# Designing a minibinder for a nuclear transport factor 2 family protein

The target is a nuclear transport factor 2 family protein from uncultured Brevundimonas sp.

Target sequence: MRDIDEGLTLSRVADRAEIEELVAAYSHRLDDRDWAGWAELFTEDGCYQSRVGPAFKGDLAGVAERNLGALEGSHHMLGQHSITLDGDEARGRCYYIGIHVRHAAHPSQCDVVAGWYHHRYRRTPDGCRFVEVRSTPSWSAGGDFWEAVRETIGAKA

Starting binder: MTLEEAKELLQRVADLKFEDPDDDDIDRDELAEIAREIGGDDDEEFADWILEQLDEGASPEDILYALANYLLNAIAALEEQ

Co-folded model of the target and the binder:
């Protein structure tokens, strides 16, 4: 007979595993450009805030397409998850490193972005879902990013 | 947001990037105003959030990069309409 004081219960291990599957699906669906499938990972009232853009509720598929659709490819690597369970809710933080390919003909000129995702989760009848995904940027680097900015606005430098 | 408004905001972000950031703190008043215009109906909430990120130690250059990237993507989407 296992004493309740001796460690994690099977239900808490299962909850953590389910959260990790949800977070994995986040990256797979975004990088597969499955905007609708990505949006399904959120509750209906779910909130998404990319890096430092405005917080969005509703039409998250449209938000993802607007934010990433102009890229010709991306990989979002998430890891080092810190998860705190609280009944039917949970919160977490993980690291992200993103590779954003602006021009497939010149993939070496991709942008690298890094930071943290801050998550809130909820158990729903259909499974675990994101209530909130917010990012805190740490670093970014890109080849000719600021030159592309100048070309877009026509600035002289 | 219109295409012209997005381009004007992008110019203001670029101006902050290339002003003298190594000597002084970023112009917080201008950064907040840019954030308000991006945030629309959530203007004060977004501006407060941006300033909070600075206070928690986020690099001004990374904030400017993220704002510029958001506006570049918005411009691209508006040009496709």
């Amino acid at each position: 007979m296992r004493d309740i004081d001796e460690g994690l219960t099977l239900s808490r291990v299962a909850d953590r595993a389910e959260i990790e599957e949800l977070v994995a699906a986040y990256s797979h669906r975004l990088d597969d450009r499955d905007w609708a499938g990505w949006a399904e990972l959120f509750t209906e009232d779910g909130c998404y805030q990319s890096r430092v853009g405005p917080a969005f509720k509703g039409d998250l598929a449209g938000v993802a397409e607007r934010n990433l659709g102009a890229l010709e490819g991306s990989h979002h690597m998430l890891g080092q998850h810190s998860i705190t369970l609280d009944g039917d809710e949970a919160r977490g933080r993980c690291y992200y490193i993103g590779i954003h390919v602006r021009h497939a003909a010149h993939p070496s000129q991709c942008d690298v972005v890094a930071g943290w995702y801050h998550h809130r989760y909820r158990r729903t009848p259909d499974g675990c879902r994101f209530v909130e995904v917010r990012s805190t940027p740490s670093w970014s680097a890109g080849g000719d990013f600021w030159e592309a900015v100048r070309e877009t606005i026509g600035a002289k430098a | 947001m219109t295409l012209e408004e997005a381009k004007e905001l992008l110019q203001r972000v670029a101006d902050l990037k290339f002003e003298d950031p190594d000597d002084d703190d970023i112009d917080r008043d201008e950064l907040a105003e840019i954030a308000r215009e991006i945030g629309g109906d959530d203007d004060e909430e977004f501006a407060d959030w941006i300033l909070e990120q600075l206070d928690e130690g986020a690099s001004p250059e990374d904030i400017l990069y993220a704002l510029a990237n958001y506006l570049l993507n918005a411009i691209a989407a508006l040009e496709e309409q």

All structures and binding effects here are computed, and none is measured in a laboratory.

Step 1. Q: How does the starting binder fare with Leu10→Ile and Phe18→Glu in helix 1, plus Ile75→Gln in helix 4? A: It is predicted to bind more weakly. Two hydrophobic side chains turn polar, but neither design has a reliable position on the target, so contacts cannot explain the result. The starting binder remains the current lead.

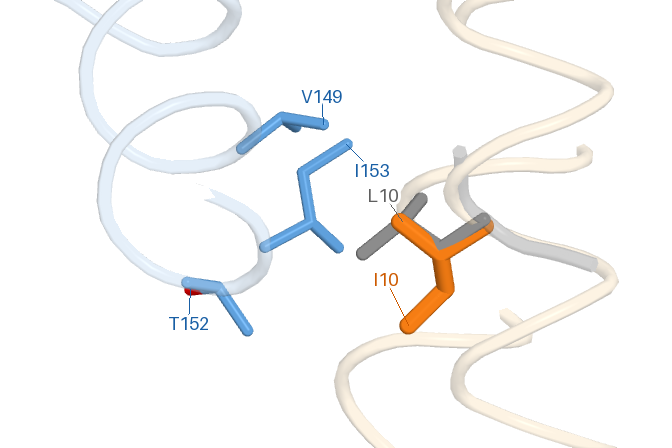
Binder Leu10→Ile with target Val149, Thr152 and Ile153; close-ups show old side chains in gray, new ones in orange and target residues in blue. The close-ups each come from a single predicted structure, whose polar contacts are dashed; the text goes by what most predictions agree on, which may be fewer bonds.

Step 2. Q: What about Leu10→Asn, with Asp62→Glu and Ala66→Leu in helix 4? A: This is a poorer predicted binder. Its placement is also uncertain, and no single substitution can be blamed.

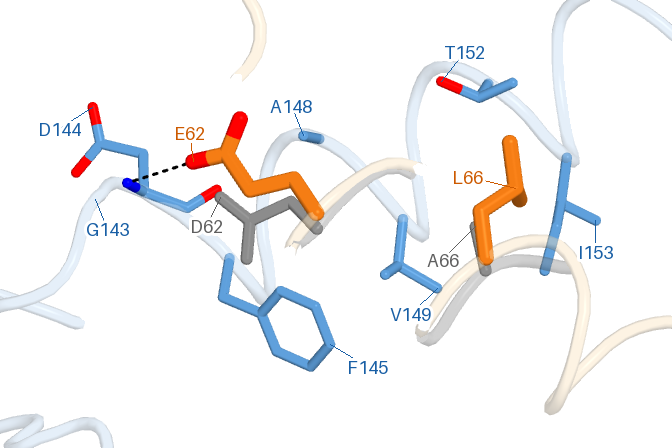
Binder Asp62→Glu and Ala66→Leu, with the old binder overlaid on the new pose and target Phe145, Val149 and Ile153 drawn.

Step 3. Q: What follows from Lys17→Val in helix 1, with Tyr65→Val and Asn73→Trp in helix 4? A: Weaker binding is predicted. All three sites become more hydrophobic, yet no dependable interface emerges.

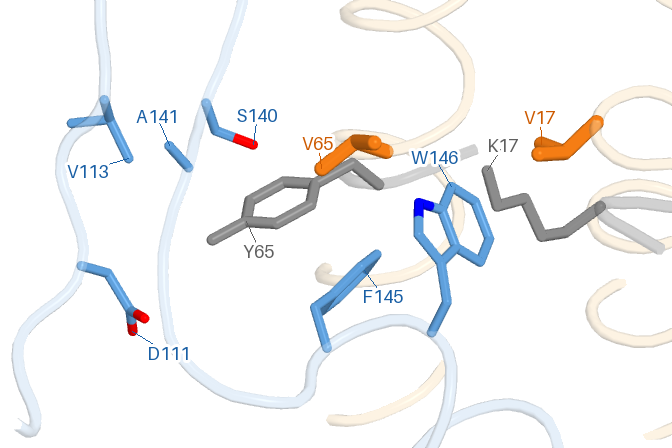
Binder Tyr65→Val and Lys17→Val with target Asp111, Ser140, Phe145 and Trp146.

Step 4. Q: How do Gln11→Asn in helix 1 and Leu64→Tyr and Ile75→Phe in helix 4 compare with the current lead? A: They make a poorer predicted binder. With two added aromatic rings, its position remains unresolved.

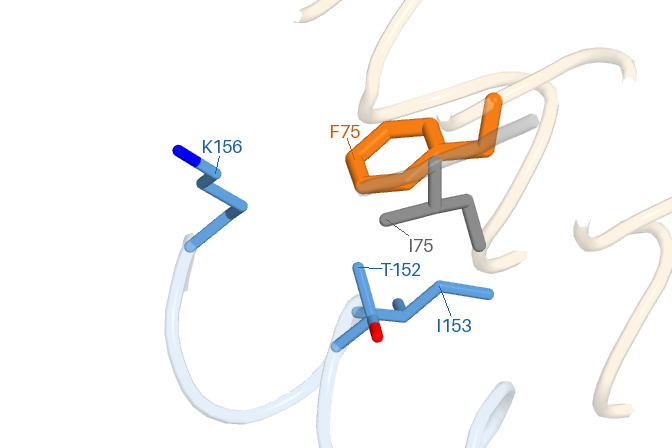
Binder Ile75→Phe with target Thr152, Ile153 and Lys156, the old binder overlaid on the new pose.

Step 5. Q: What happens with Lys7→Leu and Phe18→Lys in helix 1, plus Ala68→Ile in helix 4? A: The design is predicted to bind more weakly. As in step 1, a charge replaces the ring at 18, but there are no trustworthy contacts to interpret.

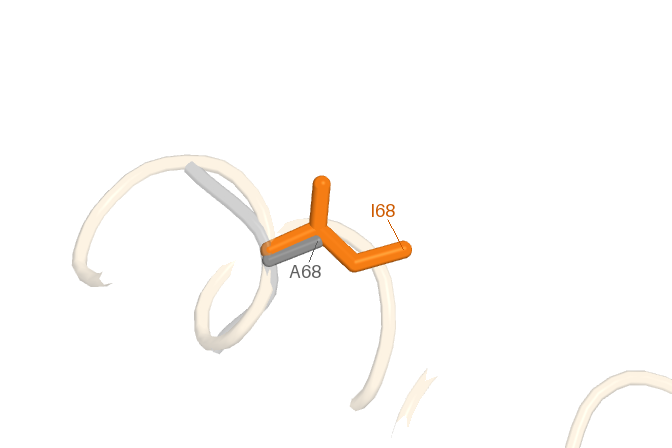
Binder Ala68→Ile, the old binder overlaid on the new pose, with no target residue near enough to draw.

Step 6. Q: Suppose helix 4 takes Tyr65→Leu, Leu72→Ala and Ala76→Leu? A: A poorer predicted binder results. Bulk shifts toward the end of the helix without settling how it meets the target.

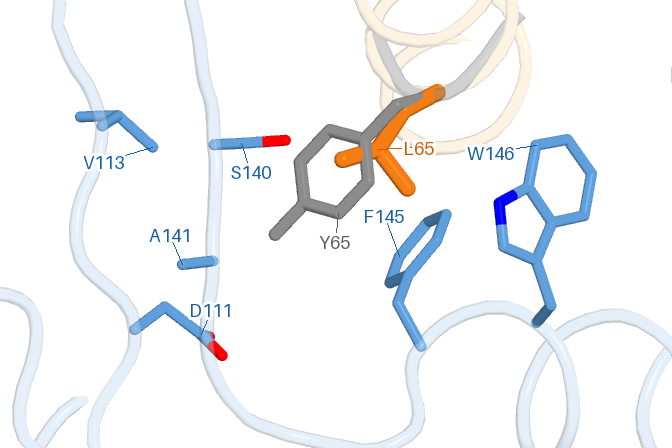
Binder Tyr65→Leu with target Asp111, Ser140, Phe145 and Trp146.

Step 7. Q: What do Lys17→Arg, Ala68→Val and the loop substitution Asp42→Glu do? A: The binder is expected to bind more weakly. These conservative changes preserve charge and leave its placement in doubt.

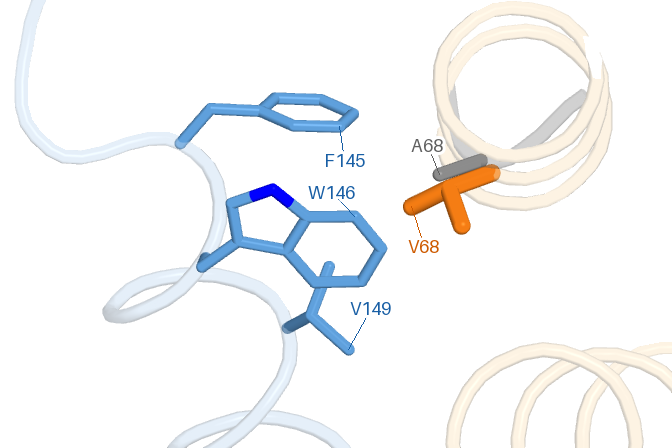
Binder Ala68→Val with target Phe145, Trp146 and Val149.

Step 8. Q: How does helix 4 respond to Asp62→Ser, Ala68→Leu and Leu72→Phe? A: The prediction is for weaker binding, again without a credible interface. Ile, Val and Leu at 68 have each appeared in a losing design, though never as the only substitution.

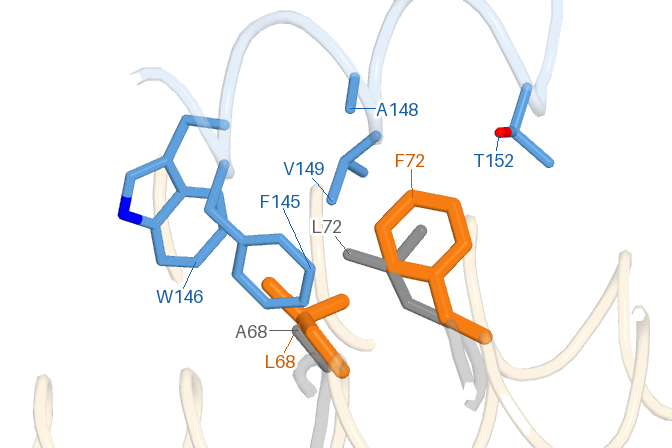
Binder Leu72→Phe and Ala68→Leu with target Phe145, Trp146, Val149 and Thr152.

Step 9. Q: What comes of Leu10→Val and Leu72→His, with Phe46→Leu in helix 3? A: This combination is a poorer predicted binder. Each site loses hydrophobic surface, but the modelled complex is too uncertain to show whether that matters.

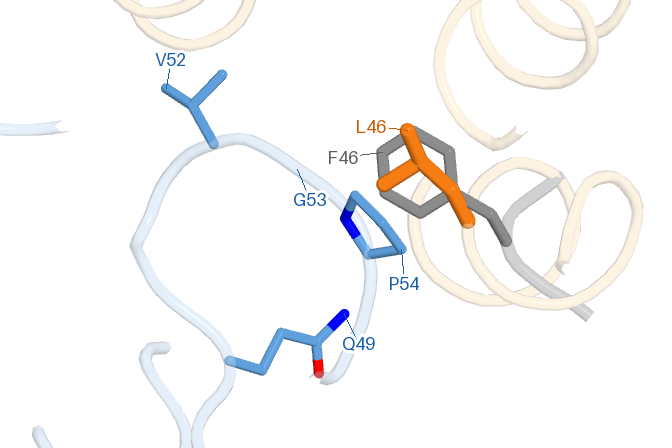
Binder Phe46→Leu with target Gln49, Val52, Gly53 and Pro54.

Step 10. Q: And Leu10→Met and Lys17→Tyr, with Leu64→Phe? A: The variant is predicted to bind more weakly, with no firm pose to explain why. The starting binder is still the current lead.

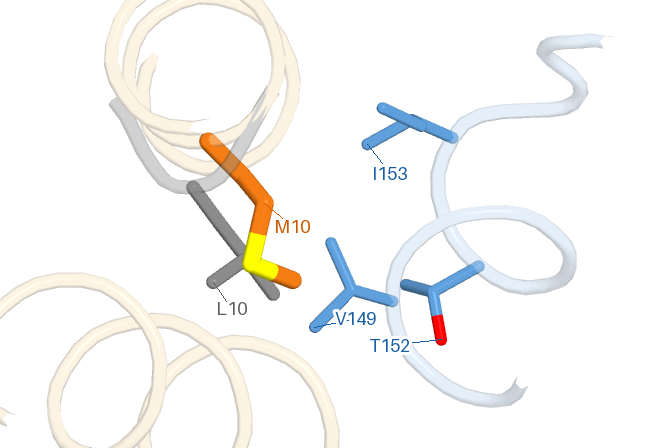
Binder Leu10→Met with target Val149, Thr152 and Ile153.

Step 11. Q: What is the effect of Asp62→Glu, Leu72→Met and Asn73→Ile, all in helix 4? A: The design is predicted to bind more tightly and becomes the current lead. A well-defined pose appears where there was none. Binder Glu62 lies along target Pro137, Ser138 and Trp139, hydrogen-bonding to the backbone and side chain of target Ser140. Binder Met72 rests on target Phe145, Ala148, Val149 and Thr152, while binder Ile73 meets target Phe56 and Asn67. A longer acid may reach the target's strand while the flexible methionine fits its largely hydrophobic helix surface. The credit is shared, and Glu62 also features in the losing step 2.

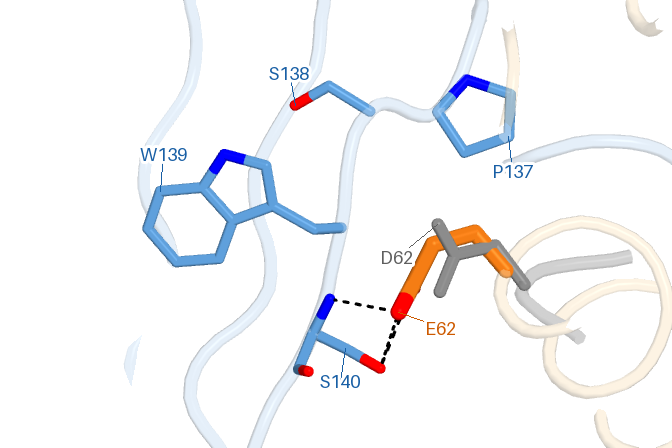
Binder Asp62→Glu with target Pro137, Ser138, Trp139 and Ser140.

Step 12. Q: How does this lead fare with Glu62→Asp, Tyr65→Phe and Asn69→Phe in helix 4? A: It becomes a poorer predicted binder. The shorter Asp62 only grazes target Ser138 and Ser140, losing Glu62's hydrogen bonds. Binder Tyr65 contacts target Arg51 and Phe145 and hydrogen-bonds to target Asp111; Phe65, lacking the hydroxyl, just rests on target Ser140 and Phe145. At binder position 69, Phe keeps target Phe145 but trades target Arg51 for His100 and Asp111. Binder Ile38, Ile50 and Tyr70 also lose contacts with the target's Val52–Phe56 loop. The missing hydrogen bonds plausibly contribute to the decline.

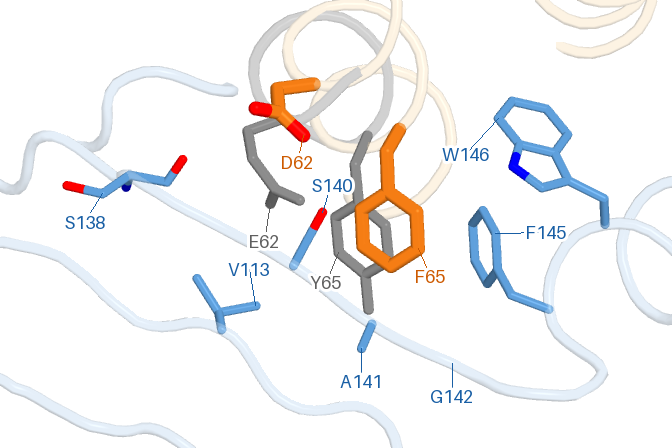
Binder Tyr65→Phe and Glu62→Asp with target Ser138, Ser140, Phe145 and Trp146.

Step 13. Q: What about Phe18→His, Tyr65→His and Ile75→Phe? A: Weaker binding is predicted. Binder Phe18 lies against target Trp146 and Arg150, whereas the smaller, more polar His18 holds no lasting contact. His65 touches target Ser140 and Phe145 but gives up Tyr65's contact with target Arg51 and its bond to target Asp111. Phe75, like Ile75, meets only target Thr152. Binder Lys7 gains a hydrogen bond to the backbone of target Ala155, but binder Phe46, Ile50 and Ala66 leave target Val52. The losses appear to outweigh that gain, and the step 11 design remains the current lead.

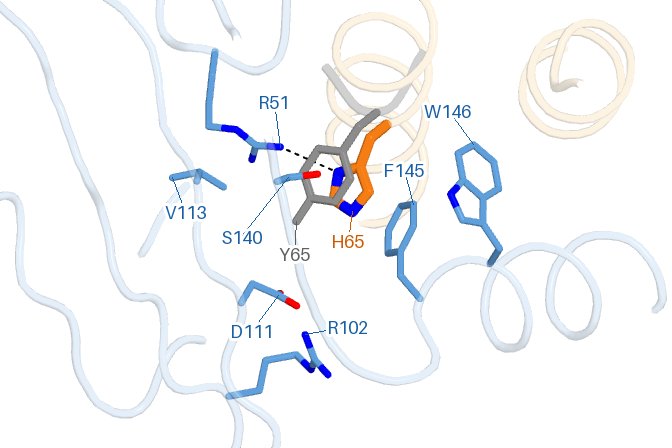
Binder Tyr65→His with target Arg51, Asp111, Ser140 and Phe145.

Step 14. Q: What happens with Lys17→His, Tyr65→Lys and Ala76→Arg? A: This is a better predicted binder, and all three carry forward. Binder His17 keeps Lys17's contact with target Trp146 and adds a hydrogen bond to it. Lys65 gives up Tyr65's links to target Arg51 and Asp111, instead hydrogen-bonding to target Ser140 and lying across target Phe145 and Trp146. Lysine seems suited here because its hydrocarbon stem can cover rings while its tip donates a hydrogen bond. Where Ala76 merely brushes target Arg66, the longer Arg76 bonds to that residue's backbone. Together these gains may offset the contacts lost between binder Asn69 and target Phe145, and between binder Met72 and target Ala148.

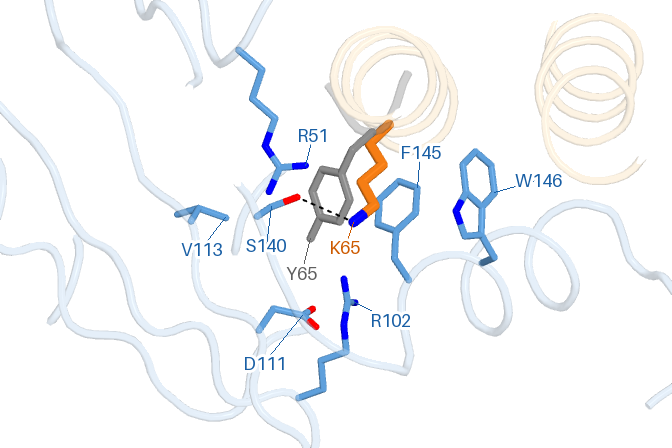
Binder Tyr65→Lys with target Asp111, Ser140, Phe145 and Trp146.

Step 15. Q: How do Lys7→Arg, Lys65→Ile and Ala66→Leu affect the current lead? A: It is predicted to bind far more weakly, and the step 14 design stays. The pose becomes unreliable, so only the old contacts can be read. Binder Lys7 hardly reaches target Thr152 and Ile153. Ile65 has no polar tip to replace Lys65's bond to target Ser140. Binder Ala66 sits against target Arg51 and Val52, where leucine may be too bulky, which would also fit step 2. None of these causes is isolated.

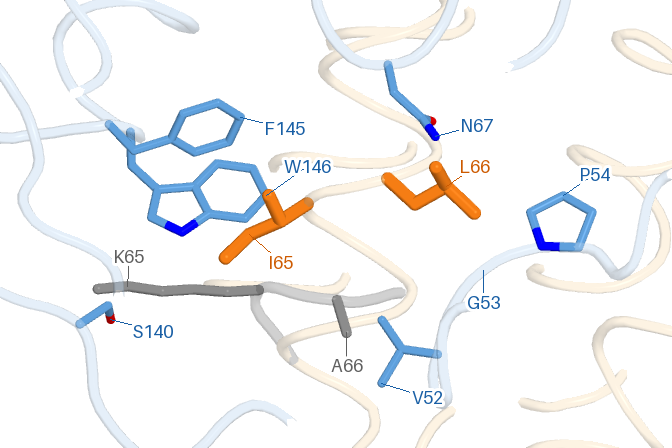
Binder Lys65→Ile and Ala66→Leu with target Val52, Ser140, Phe145 and Trp146.

Step 16. Q: What follows from the loop substitution Glu19→Gly, with Phe46→Trp and Asn69→His? A: The result is a far better predicted binder and takes over as the current lead. Binder Phe46 covers target Gly53 and Pro54; the broader Trp46 also reaches target Val52 and Phe56. Binder His69 trades Asn69's hydrogen bond to target Asn67 for one to target Arg51, and nestles against target His100, Asp111 and Phe145. Phe69 touches the same three in step 12 without that bond, suggesting that a polar ring suits this site. Neither Glu19 nor Gly19 holds a steady contact, so contacts reveal no role there. Binder Glu45 gains target Pro54, and binder Trp49 packs against target Gly53 and bonds to its backbone. Meanwhile, binder Ile38 and Tyr70 leave target Pro54, and binder Ala66 leaves target Val52. The gain belongs to the three substitutions together.

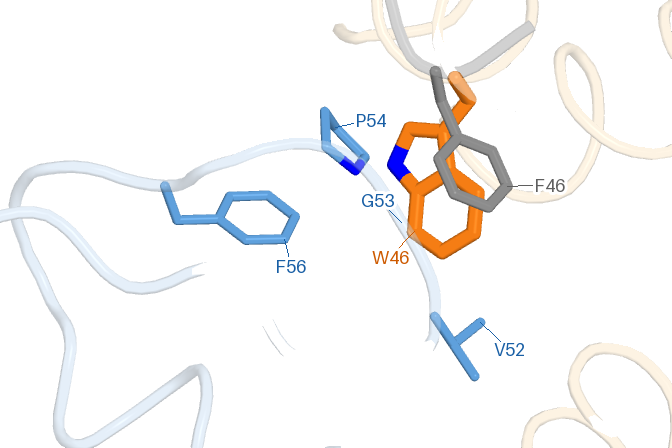
Binder Phe46→Trp with target Val52, Gly53, Pro54 and Phe56, the old binder overlaid on the new pose.

The best design overall combines steps 11, 14 and 16. It has a confidently modelled interface and is predicted to bind far more tightly than the start.

Final binder: MTLEEAKELLQRVADLHFGDPDDDDIDRDELAEIAREIGGDDDEEWADWILEQLDEGASPEEILKALAHYLMIAIRALEEQ

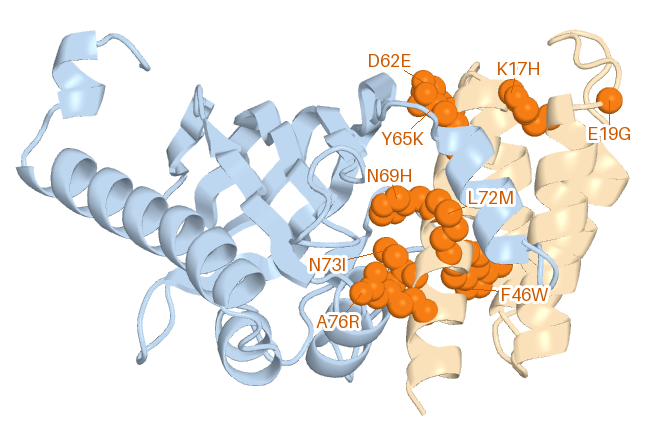
The final complex, with the target pale blue, the binder pale orange and side chains that differ from the start as orange spheres.

What does this target want from a binder? The predictions favor hydrophobic cover for the target helix from Phe145 to Ile153, supplied by binder Leu10, Phe18, Leu64, Ala68, Met72 and Ile75, and broad aromatic rings, binder Trp46 and Trp49, on the target's Val52–Phe56 loop. They also favor polar groups with enough reach: binder Glu62 and Lys65 for target Ser140, binder His17 and Glu61 for target Trp146, and binder His69 for target Arg51. In the final model, binder Ile73 rests on target Asn67 and Leu71, while binder Arg76 forms a salt bridge with target Glu72 and bonds to the backbones of target Ala70 and Arg102.

The predictions lean against shortening binder position 62, putting a purely hydrophobic side chain at 65, enlarging Ala66 or Ala68, and replacing Phe18 with a polar residue. These cautions are tentative, because every substitution is tested alongside others and several comparisons lack a reliable pose.